The target is a HigA family addiction module antidote protein from Actinomycetes: MSNSSTTTENDRIEPIHPGEILMEDFIEGFGITQNKLAVSIGVPPRRINEIVHGKRGITADTAIRLARYFGTSEEFWMNLQSHYELRTERRALMDQVEAITPLERT

The starting binder is a nanobody (VHH) of 118 residues: QWQLVESGGGLVQAGGSLRLSCTASGFTVSSNLMGWYRQTAGNEREWVAFITKKGGTYYADSVKGRFTISRDNAKNTVYLQMNSLKPEDTAVYYCAAFTREGGYGRHWGQGTPVTVSS

A model of the two together, with the target as the first chain:
């Protein structure tokens, strides 16, 4: 059964944590391990594990390393992270944001 | 066995449009992260766009707003609609699949050349 909705398809799609993309499409897609990735890009394996499990975001430091290793742009990883953060935070902050009066309206 | 075939490249004037196609055989485009890369002579391949398994789309900043990646699952084909083309978009464009099948990692097509004249 689809979620109750007003027809906006994008609101029914759970935001994808960048770690899910990293694990499914890249680590598994290239047939490497989390440890192999961590060693290859020079970060602690715990950082990769936490990213993959959704416990840690992708910082610029990590994005630069992943981009070099996998052959994406750095922005690919940062955009995934930014989109996830905005979608997640917007849900949490809706009432507070509505209380803010835009500067140019007054 | 695993194959990606790009088509749709050619010569076009600046400001023009082209649509590139990439047809897959041996695997399903909707089950994989699919992308487009491009390469100029003497340089590494540059990422252009991704479409994820779930249909999210992502673009390099240099093409955002001008290029659109999409797919047709019934035809097992990925498209790159390129609008407002510039001479700096001149390159050989490669379709890529990120799949575990066929030897792990990135699988490339043969490439389709695009030339944008001023």
């Amino acid at each position: 059964m689809s979620n109750s909705s007003t027809t906006t398809e994008n609101d029914r799609i759970e935001p994808i944590h960048p770690g899910e993309i990293l694990m499914e499409d890249f680590i598994e897609g290239f047939g490497i391990t989390q440890n192999k990735l961590a060693v290859s890009i020079g970060v602690p394996p715990r950082r990769i594990n936490e990213i993959v499990h959704g416990k840690r975001g992708i910082t610029a430091d990590t994005a630069i390393r992943l981009a070099r290793y996998f052959g994406t742009s750095e922005e690919f990883w940062m955009n995934l992270q930014s989109h996830y953060e905005l979608r997640t935070e917007r849900r949490a902050l809706m009432d507070q944001v509505e209380a803010i009066t835009p500067l140019e309206r007054t | 066995q695993w194959q990606l075939v790009e088509s749709g490249g050619g010569l076009v004037q600046a400001g023009g449009s082209l649509r590139l196609s990439c047809t897959a055989s041996g695997f399903t485009v909707s089950s994989n992260l699919m992308g487009w890369y491009r390469q100029t002579a003497g340089n590494e391949r540059e990422w252009v766009a991704f479409i994820t398994k779930k249909g999210g789309t992502y673009y390099a900043d240099s093409v955002k707003g001008r290029f659109t990646i999409s797919r047709d699952n019934a035809k097992n084909t990925v498209y790159l609609q390129m609008n407002s083309l510039k001479p700096e978009d001149t390159a050989v464009y490669y379709c890529a699949a990120f799949t575990r099948e066929g030897g792990y990692g990135r699988h490339w097509g043969q490439g389709t050349p695009v030339t944008v004249s001023s």

The site is mostly helical. It combines a hydrophobic surface, including target Phe26, Phe30, Phe70, Phe76 and Leu80, with an acidic stretch containing target Glu20, Glu24 and Asp25. At the start, the binder's CDR2 loop and framework Trp47 cover target Phe76, its CDR1 residue Leu33 rests against target Asp25 and Phe26, and its CDR3 loop gathers around target Phe30.

All structures and binding outcomes here come from computation, and none has been measured. Residues are numbered sequentially along each chain, without an antibody numbering scheme. Every mutation is in the binder and is made on the working design, the best one so far.

## Design 1: glycine at 104

Problem: What does Tyr104→Gly, in CDR3, do to the starting nanobody?

Solution: The result is expected to be a stronger binder and becomes the working design. Tyr104 lies against target Phe30, while glycine makes no lasting contact. Elsewhere, binder Lys53 gains hydrogen bonds to target Asp25 and the backbone of target Glu24, and binder Asp61 bonds to target Asn79. Removing the ring may let the whole nanobody settle more favorably.

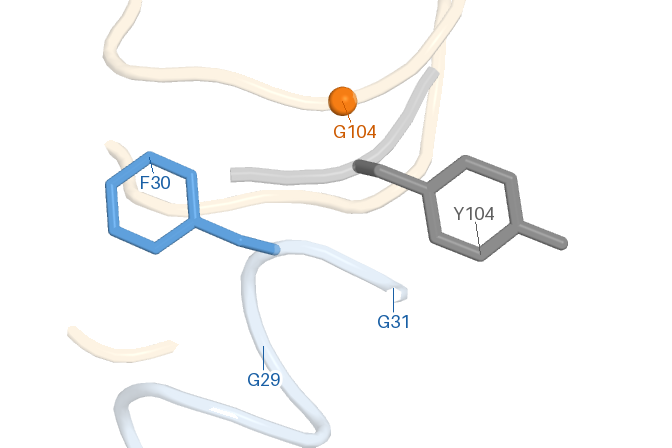
Tyr104→Gly near target Gly29, Phe30 and Gly31, with the old side chain gray, the new residue orange and the target's residues blue. Throughout, dashed lines are the polar contacts of just the one model drawn; some don't hold up in repeat predictions, and the text doesn't count them.

## Design 2: glutamate at 58

Problem: With Gly104 in place, how does Tyr58→Glu in CDR2 fare?

Solution: It is predicted to be damaging and is dropped. Tyr58 covers target Phe76 and Leu80, and with glutamate the complex cannot be modelled reliably. A charged carboxylate is probably a poor replacement for a ring on this nonpolar patch.

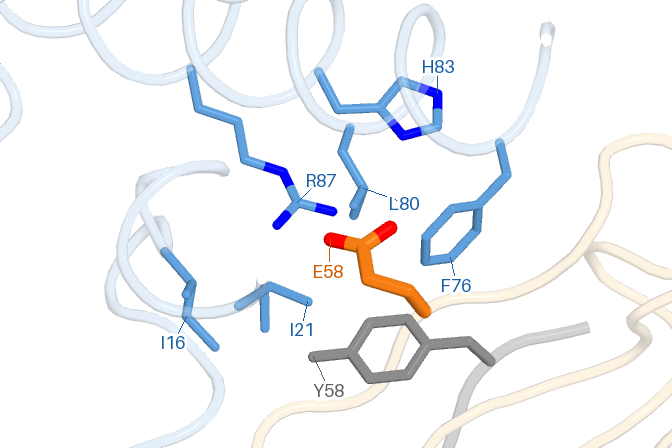
Tyr58→Glu beside target Ile16, Ile21, Phe76 and Leu80.

## Design 3: positions 54 and 58

Problem: What follows from Lys54→His + Tyr58→Phe, both in CDR2?

Solution: A much weaker binder is expected, so neither is kept. In the working design, Lys54 forms salt bridges with target Glu20 and Glu24, and Tyr58 meets target Phe76 and Leu80. The variant has no dependable placement. Histidine is mostly neutral and phenylalanine lacks the hydroxyl, so either loss could matter.

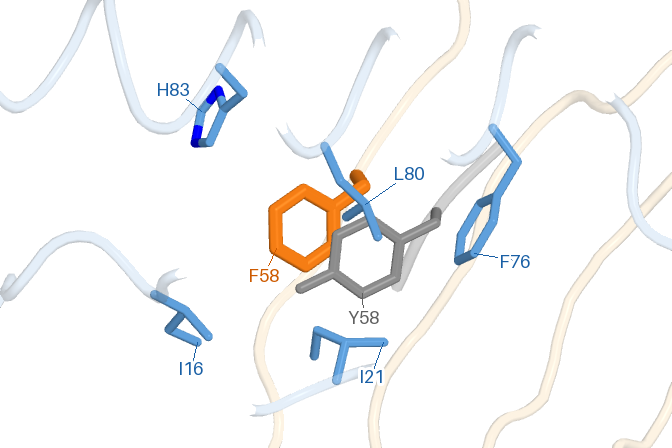
Tyr58→Phe with target Ile21, Phe76, Leu80 and His83.

## Design 4: positions 33 and 106

Problem: How does Leu33→Phe + Arg106→Tyr, in CDR1 and CDR3, compare with the working design?

Solution: The pair is predicted to be damaging and is set aside. Phe33 touches target Asp25 and Phe26, as leucine does. Tyr106 stays against target Phe30 but lacks arginine's hydrogen bonds to the backbone of target Phe70 and Gly71. Binder Lys53 also loses its hydrogen bonds, and Lys54 its salt bridge to target Glu20. These polar losses plausibly explain the result, though neither mutation is isolated.

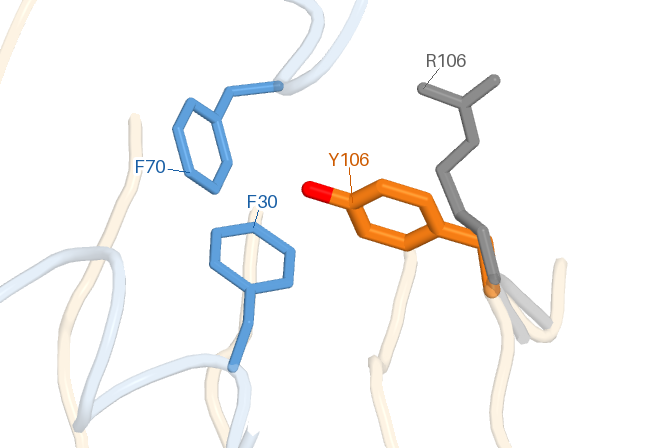
Arg106→Tyr near target Phe30 and Phe70, with the old binder overlaid on the new pose.

## Design 5: leucine at 106

Problem: What is the effect of Arg106→Leu alone?

Solution: This design is expected to be a far weaker binder, and arginine stays. Arg106 both leans on target Phe30 and bonds to the backbone of target Phe70 and Gly71. Leucine yields no trustworthy model of the complex, perhaps because its shorter side chain cannot donate a hydrogen bond.

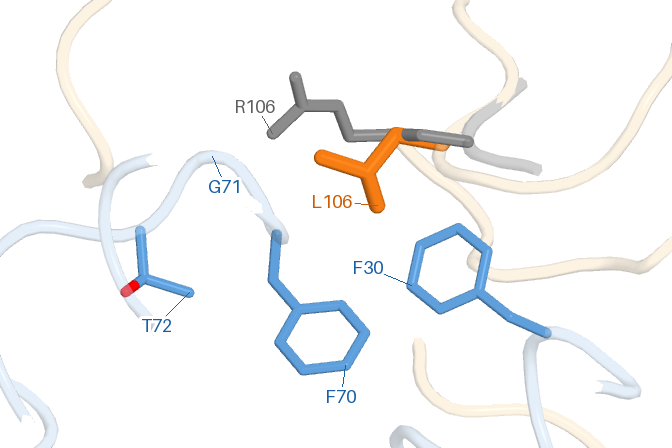
Arg106→Leu, overlaid on the earlier pose, with target Phe30, Phe70, Gly71 and Thr72.

## Design 6: tryptophan at 50

Problem: How does the interface respond to Phe50→Trp in CDR2?

Solution: The mutation is predicted to be severely damaging and is discarded. Phe50 sits among target Phe26, Thr72 and Phe76, whereas tryptophan leaves the binding arrangement uncertain. Its larger ring system may not fit the space.

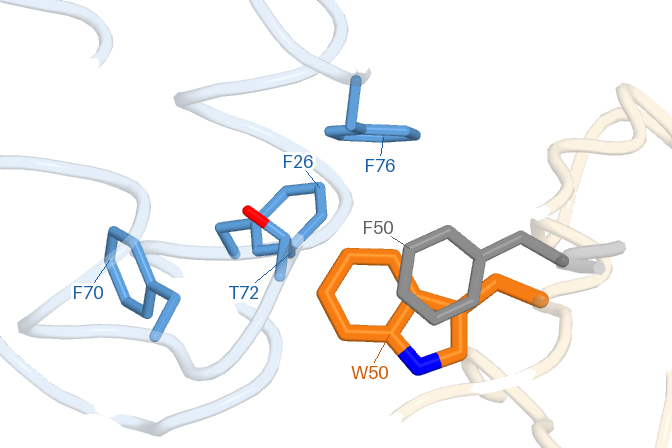
Phe50→Trp among target Phe26, Phe70, Thr72 and Phe76.

## Design 7: positions 50 and 99

Problem: What happens with Phe50→Tyr + Thr99→Asn?

Solution: The variant is expected to be a weaker binder and is not adopted. Tyr50 keeps target Phe76 but loses Phe26 and Thr72. In CDR3, position 99 only grazes the target, at Gly29 before and Phe30 after. Binder Lys53 loses its hydrogen bonds, and Arg100 its contact with target Gly31. A hydroxyl in a largely nonpolar spot is a plausible cause, but Asn99 may contribute.

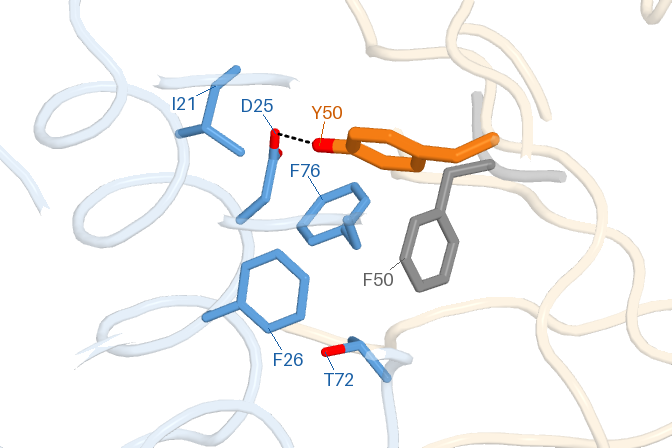
Phe50→Tyr with target Asp25, Phe26, Thr72 and Phe76.

## Design 8: glutamine at 106

Problem: Where does Arg106→Gln leave the design?

Solution: Glutamine is predicted to be damaging, so the working design stands. It preserves packing against target Phe30 but not the bonds to the backbone of target Phe70 and Gly71. Binder Lys53 also lets go of its bond to target Asp25, and Arg100 parts from target Gly31. Glutamine can donate hydrogen bonds, but may lack the reach here.

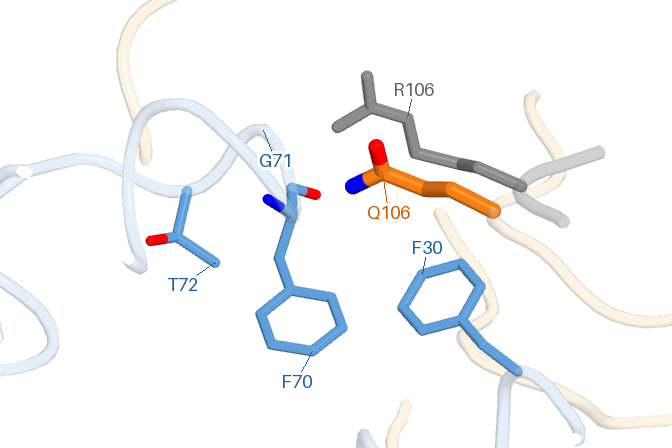
Arg106→Gln beside target Phe30, Phe70, Gly71 and Thr72.

## Design 9: tyrosine at 98

Problem: What does Phe98→Tyr in CDR3 do?

Solution: It is predicted to be tolerated, with no clear change, and is not carried forward. Both rings contact target Phe26 and Phe30, and tyrosine adds a hydrogen bond to the backbone of target Phe70. That bond may only repay the cost of taking the hydroxyl out of water.

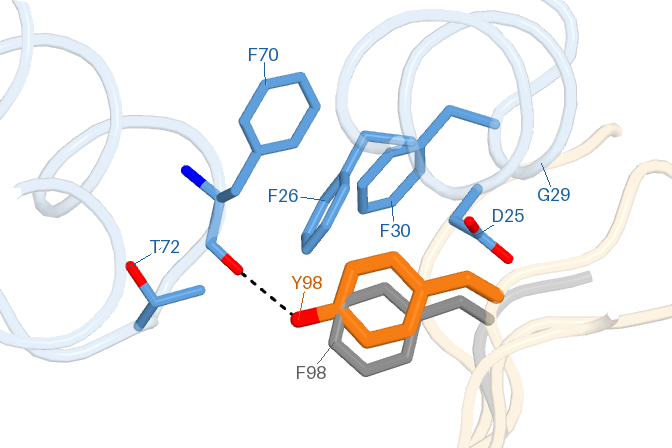
Phe98→Tyr among target Phe26, Phe30 and Phe70.

## Design 10: isoleucine at 58

Problem: How does Tyr58→Ile perform?

Solution: A much weaker binder is expected, and tyrosine remains. Where Tyr58 rests on target Phe76 and Leu80, the isoleucine variant cannot be placed with confidence. Hydrophobicity alone seems insufficient, since a short, branched side chain may not span the same surface.

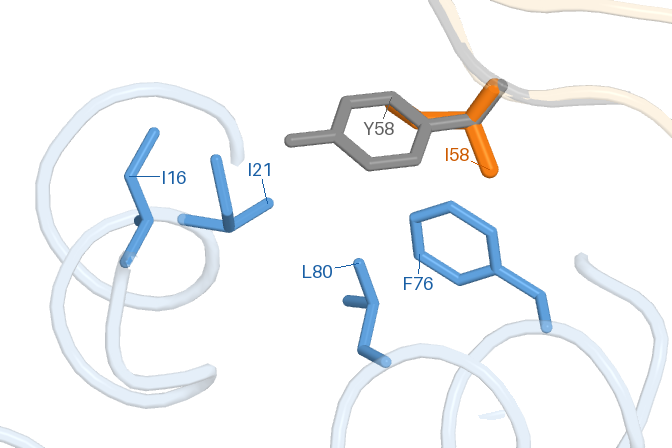
Tyr58→Ile, overlaid on the earlier pose, with target Ile16, Ile21, Phe76 and Leu80.

## Design 11: glutamine at 50

Problem: What comes of Phe50→Gln?

Solution: This mutation is predicted to be highly damaging and is dropped. No reliable complex emerges without the ring that meets target Phe26, Thr72 and Phe76. A flexible polar amide probably makes a poor partner for these aromatic neighbors.

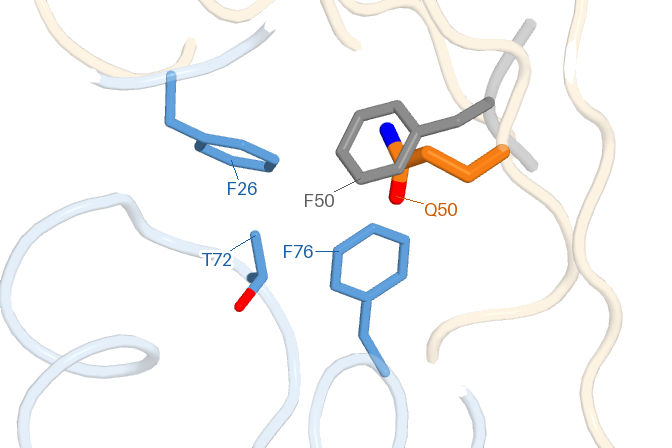
Phe50→Gln facing target Phe26, Thr72 and Phe76.

## Design 12: alanine at 98

Problem: How does Phe98→Ala compare with the working design?

Solution: Alanine is predicted to be advantageous and joins Gly104 in the working design. Position 98 gives up target Phe26, keeps Phe30 and now meets Gly29, while binder Arg106 loses its bond to target Gly71. These contacts do not readily explain the gain. A small side chain may let CDR3 sit with less strain.

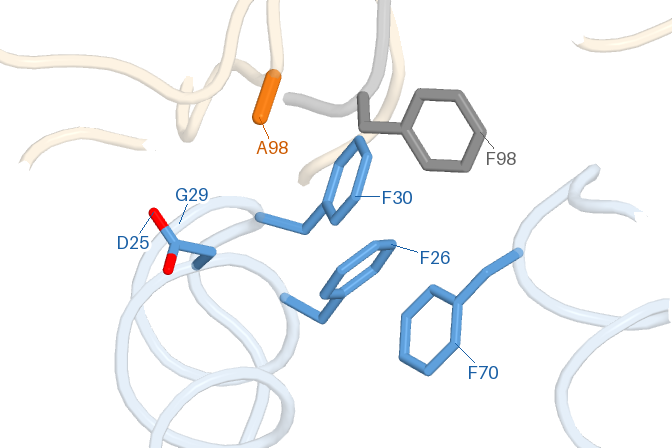
Phe98→Ala near target Phe26, Gly29 and Phe30.

## Design 13: positions 53 and 98

Problem: What is the effect of Lys53→His + Ala98→Asn?

Solution: The pair is expected to give a far weaker binder and is discarded. Lys53, in CDR2, packs and hydrogen-bonds with target Glu24 and Asp25, but the nanobody shifts and His53 meets target Gly29 instead. Asn98 keeps target Phe30 and loses Gly29. Binder Leu33 leaves target Asp25, and Arg106 leaves target Phe30. Either mutation could drive this displacement.

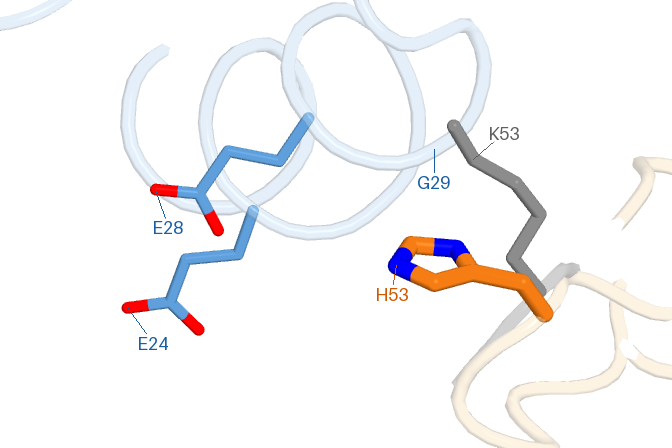
Lys53→His with target Glu24, Glu28 and Gly29, the old binder overlaid on the new pose.

## Design 14: positions 58 and 98

Problem: How does Tyr58→Leu + Ala98→Tyr fare?

Solution: Together they are predicted to be severely damaging, and neither is kept. Beforehand, Tyr58 contacts target Phe76 and Leu80, and Ala98 target Gly29 and Phe30. Afterward, the model is too uncertain to assign contacts. Earlier designs suggest that losing the ring at 58 and adding one at 98 may both carry a cost.

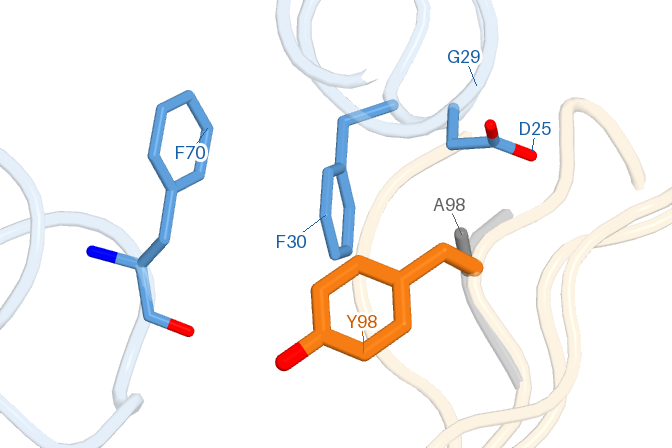
Ala98→Tyr, overlaid on the earlier pose, with target Asp25, Gly29, Phe30 and Phe70.

## Design 15: positions 52 and 98

Problem: What follows from Thr52→Val + Ala98→Phe?

Solution: This design is expected to be a weaker binder and is set aside. In CDR2, Val52 keeps threonine's contact with target Asp25 and adds Ile21. Phe98 trades target Gly29 for Phe26, binder Arg106 regains target Gly71, and Trp47 loses target Thr72. The outcome agrees with the preference for alanine in Design 12, leaving valine's own effect unresolved.

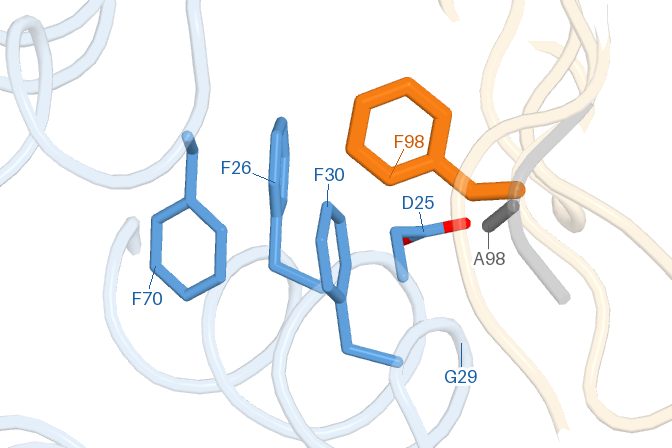
Ala98→Phe beside target Phe26, Gly29 and Phe30.

## Design 16: arginine at 58

Problem: What happens with Tyr58→Arg?

Solution: Arginine is predicted to be highly damaging, so tyrosine stays. The packing against target Phe76 and Leu80 gives way to a complex with no well-defined arrangement. Arginine has length, but its charge and flexibility probably suit this hydrophobic patch poorly.

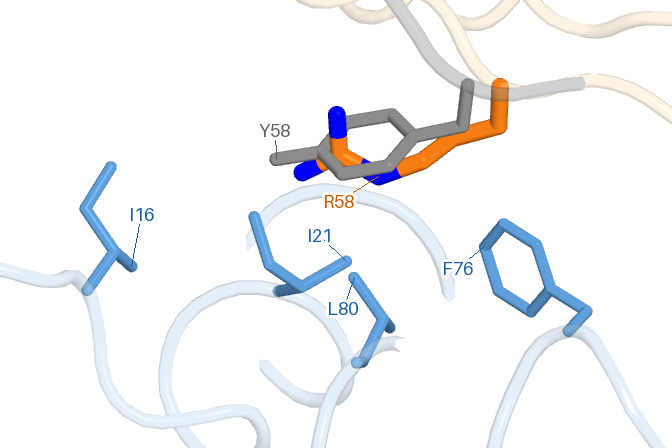
Tyr58→Arg near target Ile16, Ile21, Phe76 and Leu80.

## Design 17: positions 100 and 106

Problem: How does the interface respond to Arg100→Lys + Arg106→Trp, both in CDR3?

Solution: A much stronger binder is expected, and both mutations enter the working design. Lys100 gives up arginine's bond to the backbone of target Glu28, keeps Gly31 and adds packing against Phe30. Trp106 retains both the contact with target Phe30 and the hydrogen bond to the backbone of target Phe70. Its indole offers a broad, rigid face together with an NH donor, which may suit this spot, but the gain cannot be assigned to either mutation alone.

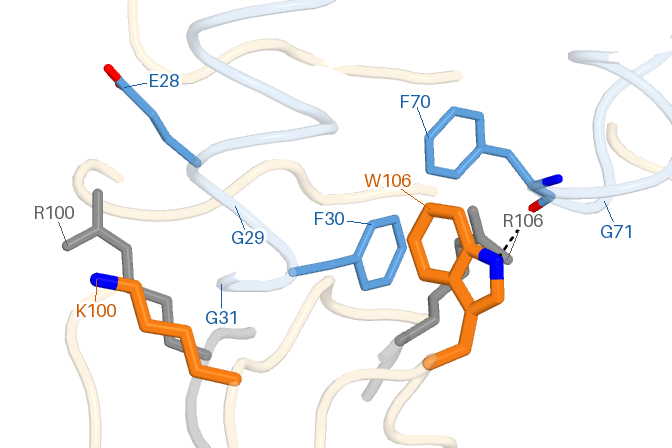
Arg100→Lys + Arg106→Trp with target Glu28, Phe30, Gly31 and Phe70.

## Design 18: alanine at 55

Problem: What does Gly55→Ala in CDR2 do?

Solution: It is predicted to be tolerated without clear benefit, and glycine stays. Neither residue makes lasting contact with the target, so the added methyl group presumably has little to act on.

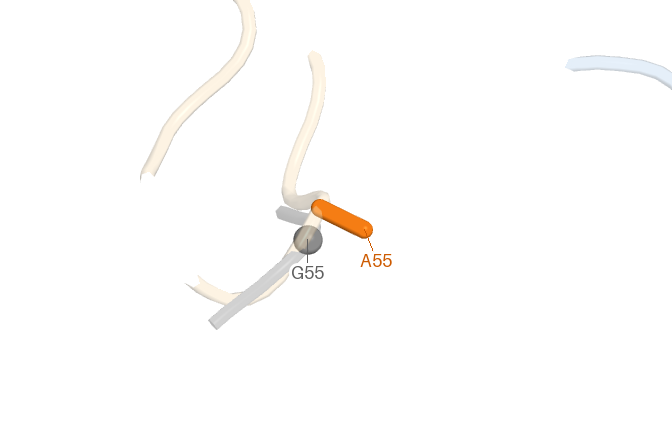
Gly55→Ala, with no target residue close enough to be drawn.

## Design 19: leucine at 54

Problem: Where does Lys54→Leu leave the design?

Solution: It is expected to be a comparable binder, and the working design is unchanged. Lysine's salt bridges with target Glu20 and Glu24 disappear, and leucine merely brushes target Thr7 and Glu20. These ion pairs may contribute little overall, as is common where water competes for the charges.

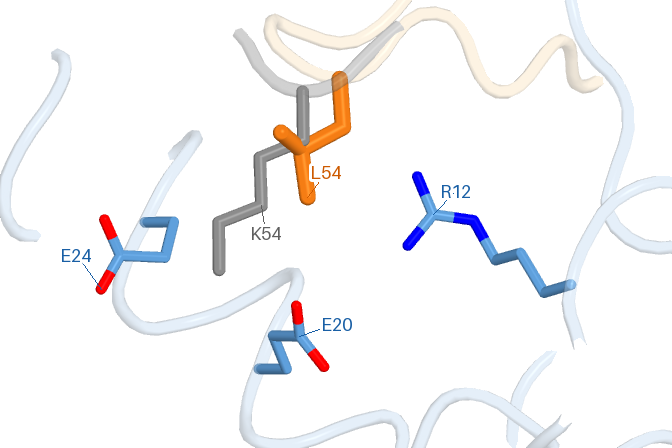
Lys54→Leu near target Arg12, Glu20 and Glu24.

## What the predictions favor

The best design overall is Design 17: QWQLVESGGGLVQAGGSLRLSCTASGFTVSSNLMGWYRQTAGNEREWVAFITKKGGTYYADSVKGRFTISRDNAKNTVYLQMNSLKPEDTAVYYCAAATKEGGGGWHWGQGTPVTVSS

It carries Phe98→Ala + Arg100→Lys + Tyr104→Gly + Arg106→Trp. Its interface is modelled with confidence, and it is expected to be a far stronger binder than the start.

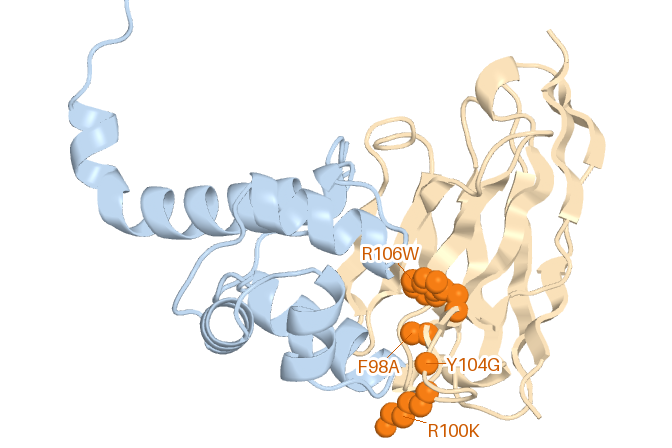
The final complex, with the target pale blue, the binder pale orange and the side chains that differ from the start as orange spheres.

Around target Phe76, the predictions favor binder Phe50 and Tyr58, alongside Trp47. Avoid larger or more polar residues at 50 and charged or aliphatic ones at 58. Phenylalanine at 58 appears only in a pair, so the value of the hydroxyl remains open.

Along the acidic stretch, the favored designs keep binder Lys53 hydrogen-bonded to target Glu24 and Asp25, while position 54 accepts leucine and 55 accepts alanine. In the final model, framework Tyr37 and Asp61 add hydrogen bonds to the backbone of target Gly71 and to target Asn79, respectively.

Around target Phe30, the predictions favor small residues over aromatic rings at binder positions 98 and 104. Position 106 does best with a large side chain that both covers target Phe30 and donates a hydrogen bond to the backbone of target Phe70. Arginine does this, and so does tryptophan, which gives the best predicted result when paired with Lys100. Avoid side chains there that give up the backbone bond.